Designing a minibinder for mouse mitochondrial thioredoxin

A tryptophan just ahead of the two active-site cysteines is the landmark of this site on mouse mitochondrial thioredoxin. The binder is a 92-residue minibinder. All structures and binding changes here come from computational prediction, not laboratory measurement.

Target sequence: TTFNVQDGPDFQDRVVNSETPVVVDFHAQWCGPCKILGPRLEKMVAKQHGKVVMAKVDIDDHTDLAIEYEVSAVPTVLAIKNGDVVDKFVGIKDEDQLEAFLKKLIG

Starting binder: SKAADLRLLELILAEFDREAAEEGLEDSPEAEELKRNFALDVRVRVRKGGPVDPFEILGSFDEDFFLGDPPQALENFRRAVRILRRAIRRFQ

Here is the predicted structure of the unmutated complex.
Amino acid sequence: TTFNVQDGPDFQDRVVNSETPVVVDFHAQWCGPCKILGPRLEKMVAKQHGKVVMAKVDIDDHTDLAIEYEVSAVPTVLAIKNGDVVDKFVGIKDEDQLEAFLKKLIG
Amino acid sequence: SKAADLRLLELILAEFDREAAEEGLEDSPEAEELKRNFALDVRVRVRKGGPVDPFEILGSFDEDFFLGDPPQALENFRRAVRILRRAIRRFQ
């Protein structure tokens, strides 16, 4: 499942308080690599059969969230488990790299 | 200071825009991405209260963002980096 974060309370409820691990894709309209990574990550998440959820955060709409989580460049993907950031990467990744990232998150 | 660092950022970005336009890069997605990511990094460091060294920030951007892209994208990125480096140097 993939969703766009609407506001701070939405992020709190659906990401921080999620009972399922969440990958958070920080992106922007001006970011070319984000347009490749996003669909690729979404595809890889779908293969996990609900074991992980994808949240998309547009940093132009949610600059405070980006700053709060120290997202200093896009694309940045955070892995959040039980409300804690447990992993992170910056930049585009291929399918093998994303598979490894998700496998580590899911366990 | 936070205000001084943000004013420096604005000066650097204005100079970057001017030089990029002179080199025909004003519509380049790669130049826009570098500029916006650079600005974001500066603003994050200012918010955290840590040191803001524009050369260090610029040096942290990896060409790997453009792996697999057409060769022109990588070349445009390299040109944008050179322009931004000059802009930073102007205000040091």

At the start, the binder's helix 2 runs from target Trp30 and Pro33, past the target loop containing Ser72, Ala73 and Val74, to target Ile67 and Glu70. Binder helix 4 touches target Gly91. Each round makes one mutation in the binder and compares the result with the running best, which changes only when a mutation is carried forward.

1. Problem: Is Leu40Val predicted to help or hurt binding? Solution: It hurts badly. Binder Leu40, in helix 2, rests against target Ser72 and Ala73, whereas the valine variant has no reliable bound arrangement. Valine is shorter and less suited to a helix, so lost reach or poorer helix geometry may be responsible.

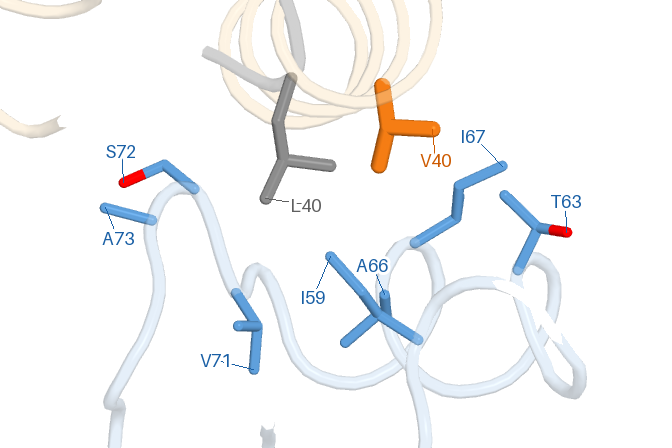
Leu40Val, with the old side chain in gray, the new one in orange and target residues, including Ile59, Ser72 and Ala73, in blue. The close-ups each come from a single predicted structure, whose polar contacts are dashed; the text counts only contacts that most of the models share.

2. Problem: What is the predicted effect of Asn37Tyr on binding? Solution: Negative. Binder Asn37, in helix 2, touches target Trp30 and Ala73 and hydrogen-bonds to the backbone of target Val74. The tyrosine variant cannot be placed with confidence. Its ring is probably a poor substitute for a small amide so close to the target backbone.

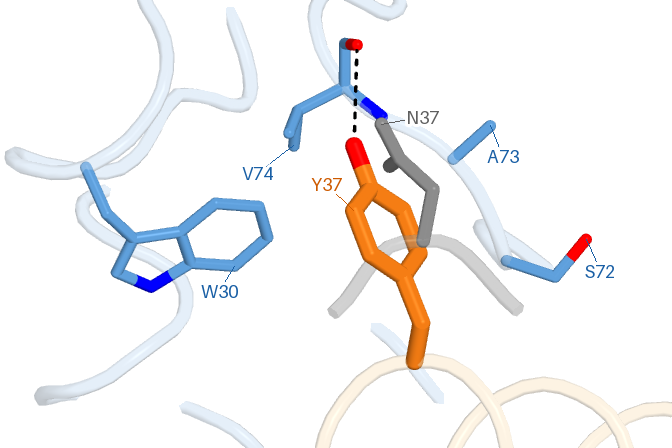
Asn37Tyr beside target Trp30, Ser72, Ala73 and Val74.

3. Problem: Is the binder expected to bind better with Asp41Asn? Solution: No, about the same. Either residue at this helix 2 position touches target Ser72 and shares a backbone-to-backbone hydrogen bond with it. The negative charge appears dispensable when size and polarity are preserved.

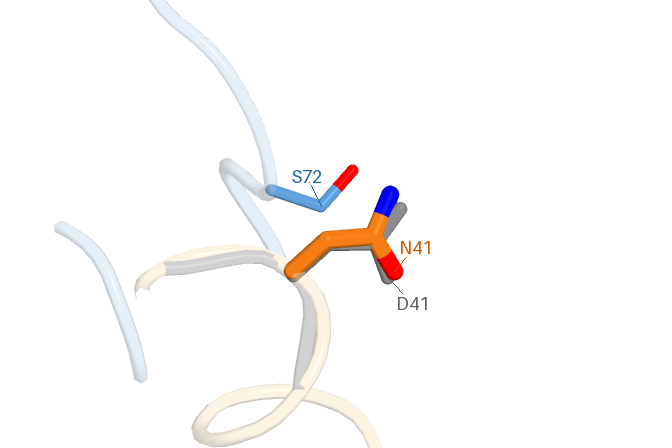
Asp41Asn beside target Ser72.

4. Problem: Which direction does predicted binding move with Asp41Leu? Solution: Sharply downward. Binder Asp41 sits against target Ser72, but with leucine no convincing complex forms. Although the hydrogen bond uses backbone atoms, a larger, nonpolar side chain may prevent the close approach it requires.

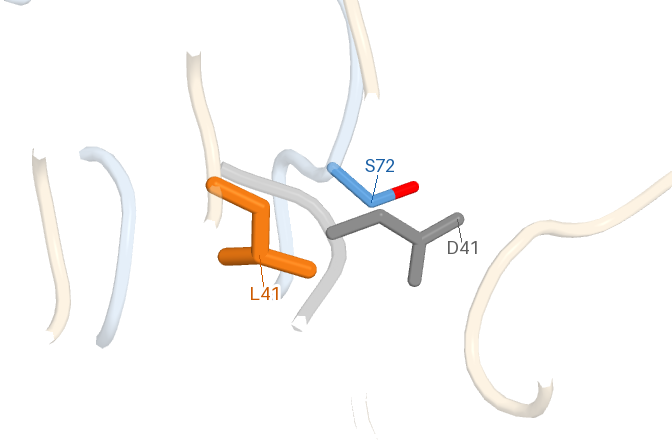
Asp41Leu with target Ser72.

5. Problem: Should I expect Val44Lys to leave binding intact, or change it? Solution: Expect a large change for the worse. Binder Val44, in helix 2, nestles against target Ile67 and Ser72, and the lysine variant's placement is uncertain. A long, charged side chain probably fits poorly where a compact one meets the hydrophobic isoleucine.

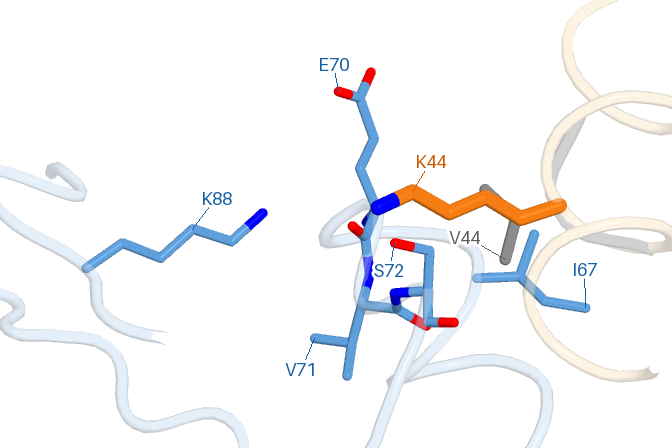
Val44Lys laid onto the earlier design's pose, with target Ile67, Glu70, Val71, Ser72 and Lys88.

6. Problem: If I introduce Phe61Glu, does predicted binding go down? Solution: No, it holds steady. Binder position 61 lies in a loop, and neither residue keeps a consistent contact with the target. That likely explains why exchanging an aromatic ring for a charge matters so little.

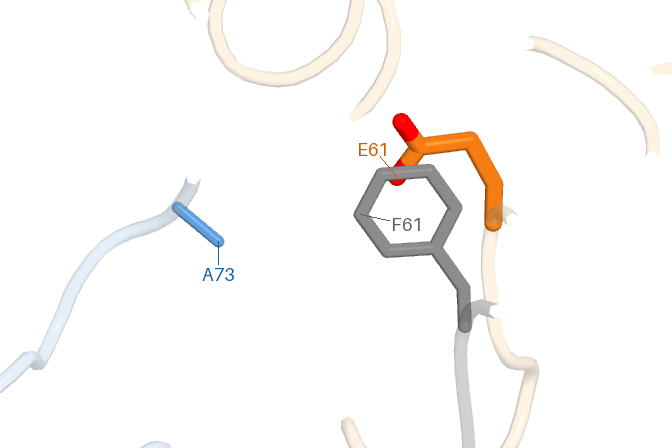
Phe61Glu with target Ala73.

7. Problem: Does Gly50Arg help or hurt modelled binding? Solution: It helps greatly. The glycine in this binder loop has no lasting target contact, while arginine forms a salt bridge with target Glu70. Binder Lys48 gives up its own bridge to Glu70 and settles against target Ile67. The gain may reflect both the new charge pairing and this added packing. Gly50Arg is carried forward.

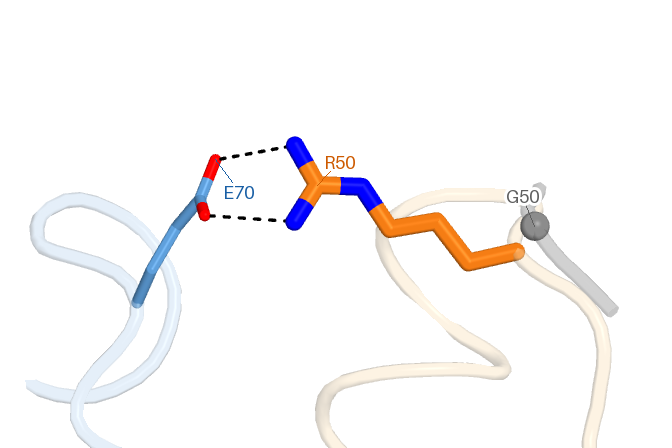
Gly50Arg beside target Glu70.

8. Problem: How does Phe65Glu affect predicted binding? Solution: Negatively. In the running best, binder Phe65 of helix 4 lies against target Ala73, Val90 and Gly91, but glutamate only grazes target Pro33. Binder Val44 gains contact with target Ile67, while binder Leu40 and Lys48 lose target Ile59 and Ile67, respectively. A carboxylate seems ill suited to this largely nonpolar surface.

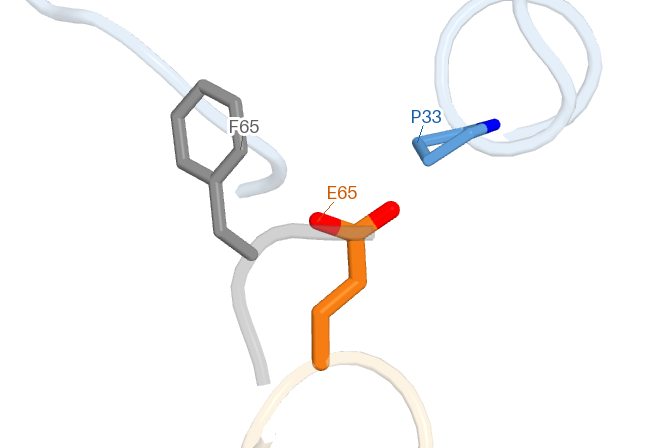
Phe65Glu near target Pro33, with the old binder laid onto the new pose.

9. Problem: Is binding predicted to improve with Glu32Phe? Solution: No, it worsens. Binder Glu32, in helix 2, just brushes target Trp30, and phenylalanine makes fuller contact with it. Binder Arg36 gains a salt bridge to target Asp60 and binder Val44 meets target Ile67, but binder Leu40 loses target Ile59. These contacts do not clearly explain the decline.

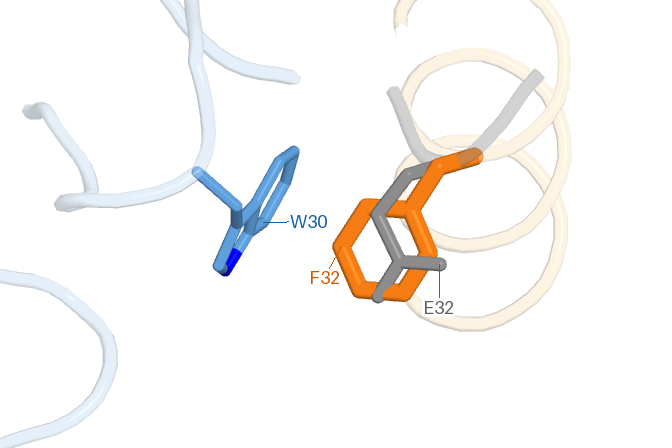
Glu32Phe beside target Trp30.

10. Problem: Which way does computed binding move with Glu33Tyr? Solution: Upward. Binder Glu33, in helix 2, touches target Trp30 and Cys31 and hydrogen-bonds to the backbone of target Gly32. Tyrosine instead lies against target Cys31 and Pro33, and binder Phe65 leaves target Val90 and gains Gly32, Pro33 and Ile36. Aromatic rings pack well on proline, which may outweigh the lost hydrogen bond. Glu33Tyr joins Gly50Arg in the running best.

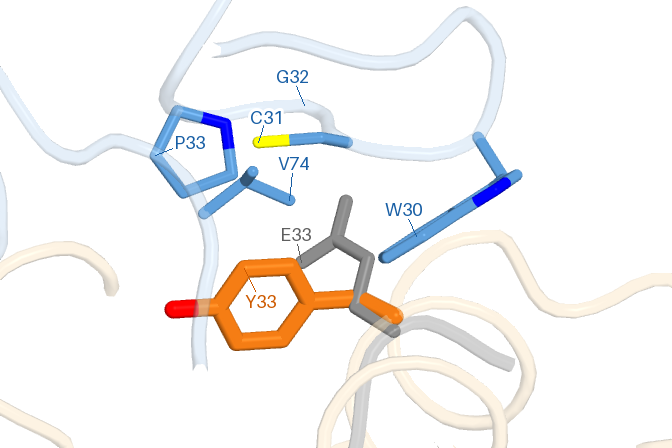
Glu33Tyr with target Trp30, Cys31, Gly32, Pro33 and Val74.

11. Problem: Should I expect Arg36Phe to preserve binding, or change it? Solution: Expect it to become much worse. Both residues at this helix 2 position lean on target Trp30, and the only contact lost is between binder Phe65 and target Gly32. That hardly explains so large a drop, though arginine's charge or flexibility may matter.

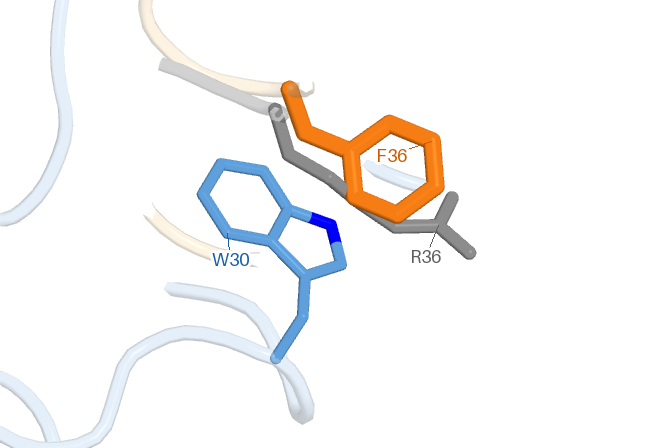
Arg36Phe beside target Trp30.

12. Problem: If I introduce Asp41Leu into the current running best, does predicted binding go down? Solution: Yes, it drops steeply. Binder Asp41 still touches and hydrogen-bonds to target Ser72, and leucine again leaves no trustworthy complex. The gains at binder positions 33 and 50 apparently cannot compensate.

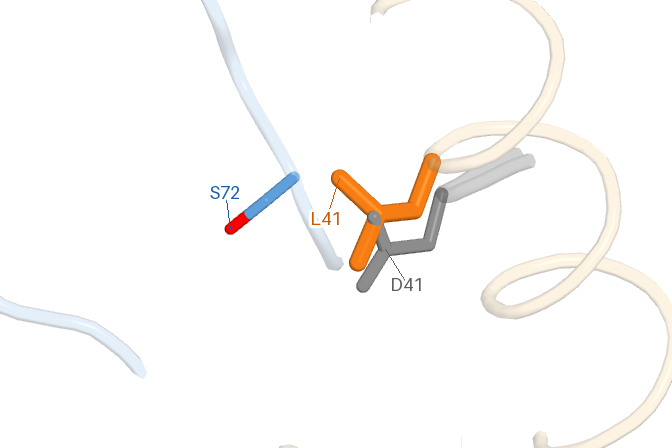
Asp41Leu next to target Ser72.

13. Problem: Is Val44Ala expected to help or hurt binding? Solution: It hurts severely. Binder Val44 now contacts target Ile67, Glu70 and Ser72, whereas alanine reaches only Ser72. Together with round 5, this suggests that the position needs enough nonpolar bulk to fill the space beside Ile67.

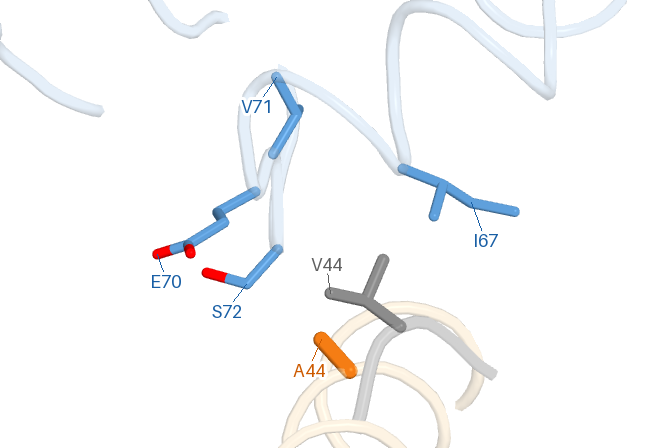
Val44Ala with target Ile67, Glu70, Val71 and Ser72.

14. Problem: What is the computed effect of Phe61Ile on binding? Solution: Neutral. Like phenylalanine, isoleucine in this binder loop makes no persistent target contact. With both a charged and an aliphatic replacement tolerated, the position appears to contribute little to the interface.

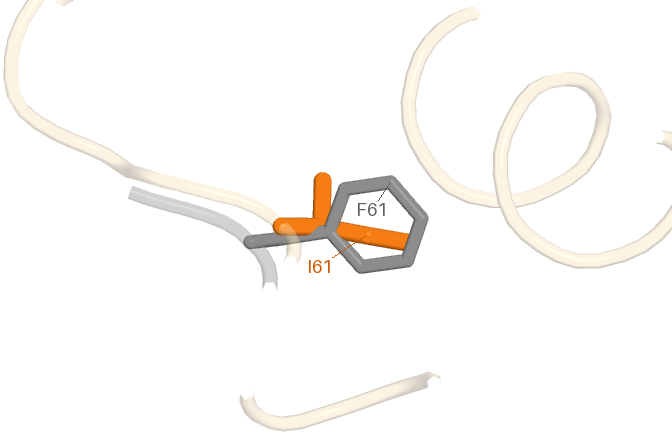
Phe61Ile, with no target residue close enough to be drawn.

15. Problem: Is the binder predicted to bind better with Asn37Phe? Solution: No, far worse. Phenylalanine keeps the contact with target Ala73 but loses target Trp30 and the hydrogen bond to target Val74. Binder Tyr33 takes over both, leaving target Pro33, while binder Leu40 loses target Ile59 and Ala73. Despite a new salt bridge from binder Arg36 to target Asp60, the ring seems to unsettle the packing of helix 2.

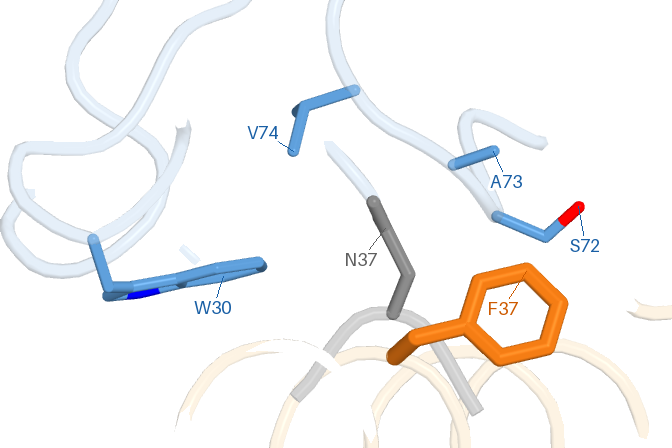
Asn37Phe with target Trp30, Ser72, Ala73 and Val74.

16. Problem: Which direction does modelled binding move with Asn37Met? Solution: Downward. Methionine touches target Trp30, Ala73 and Val74 but lacks asparagine's hydrogen bond. Binder Tyr33 again picks up Trp30 and the bond to Val74, and binder Asp41 loses its backbone bond to target Ser72. Flexible and aromatic replacements both fare worse, which points to a need for the small, polar amide.

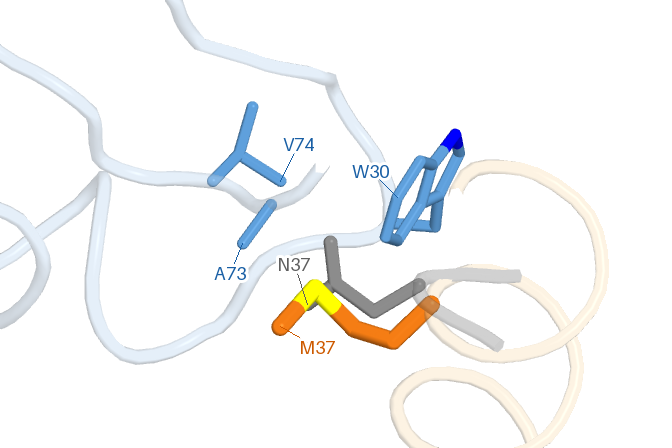
Asn37Met with target Trp30, Ala73 and Val74.

17. Problem: Is Arg50Lys expected to leave binding intact, or change it? Solution: Leave it intact. Lysine reaches from the binder loop to target Glu70 and forms a salt bridge just as arginine does. A positive charge on a long side chain seems to be what counts. The running best keeps Arg50.

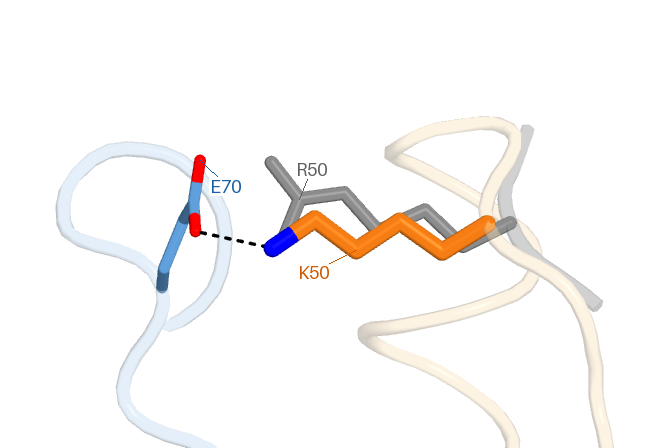
Arg50Lys beside target Glu70.

18. Problem: If I introduce Glu32Gln, does computed binding fall? Solution: No, it stays level. Binder Glu32 now rests on target Trp30, while glutamine only skims it. Neither the charge nor close packing looks essential here, and round 9 suggests that a polar side chain is preferable to a phenyl ring.

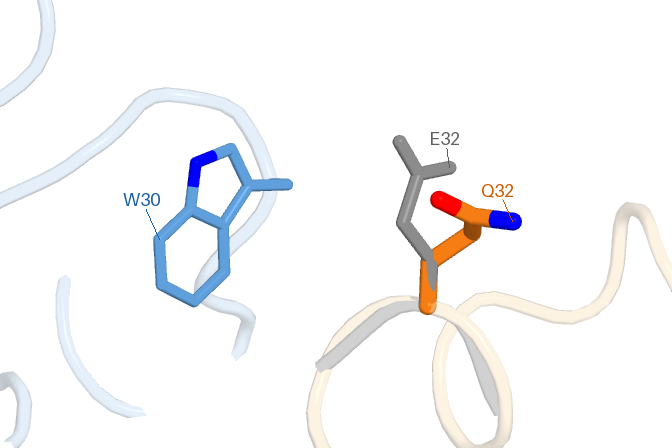
Glu32Gln beside target Trp30.

19. Problem: Does Phe65Val help or hurt predicted binding? Solution: It helps. Binder Phe65 spreads across target Gly32, Pro33, Ile36 and Ile92. Valine touches only Pro33, but neighboring binder Phe66 now meets that proline too. A smaller side chain that, unlike glutamate, remains nonpolar may let helix 4 seat more comfortably. Phe65Val is carried forward.

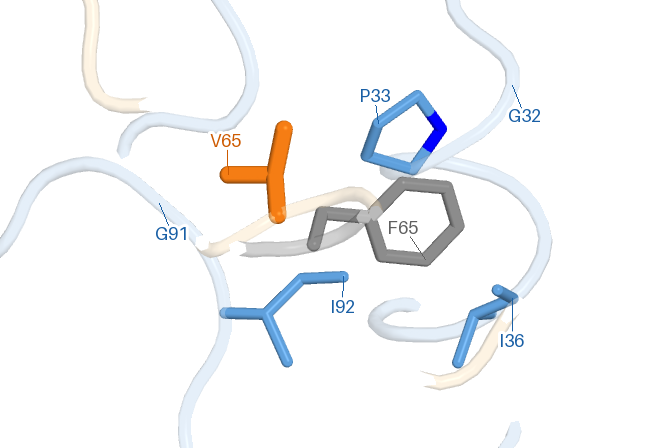
Phe65Val with target Gly32, Pro33, Ile36, Gly91 and Ile92.

The overall best design combines Gly50Arg, Glu33Tyr and Phe65Val. Its predicted binding is far better than that of the start, and its interface is modelled with confidence.

Final binder: SKAADLRLLELILAEFDREAAEEGLEDSPEAEYLKRNFALDVRVRVRKGRPVDPFEILGSFDEDVFLGDPPQALENFRRAVRILRRAIRRFQ

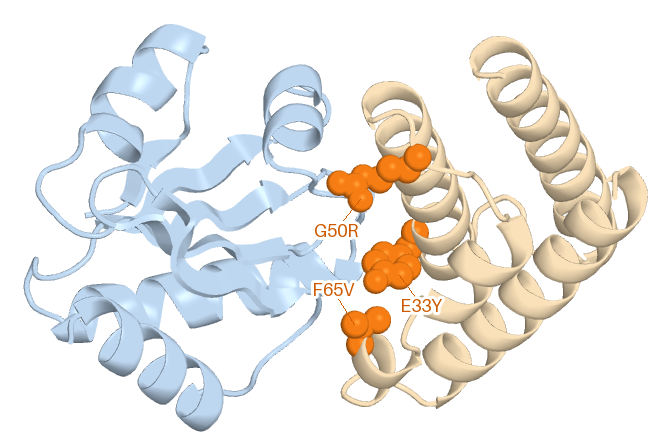
The whole final complex, with the target in pale blue, the binder in pale orange and the side chains that differ from the start as orange spheres.

The predictions favor a binder whose helix 2 fits closely along the target loop from Glu70 to Val74. Binder Asn37 supplies a small amide for the backbone of target Val74, and Leu40 supplies nonpolar reach toward target Ile59, Ser72 and Ala73. Binder position 41 does best with a short polar residue, aspartate or asparagine, beside target Ser72, and position 44 with valine against target Ile67.

Around this core, they favor arginine or lysine at binder position 50 to pair with target Glu70, and arginine at binder position 36 beside target Trp30. Target Pro33 is best covered by binder Tyr33 and a compact, nonpolar Val65, with Phe66 alongside. Binder position 61 is tolerant, and position 32 accepts glutamate or glutamine.

In the binder, the predictions argue against larger side chains at 37, valine at 40, leucine at 41, alanine or lysine at 44, and glutamate at 65. They also disfavor phenylalanine at 32 or 36, however inviting the target's tryptophan looks as an aromatic partner.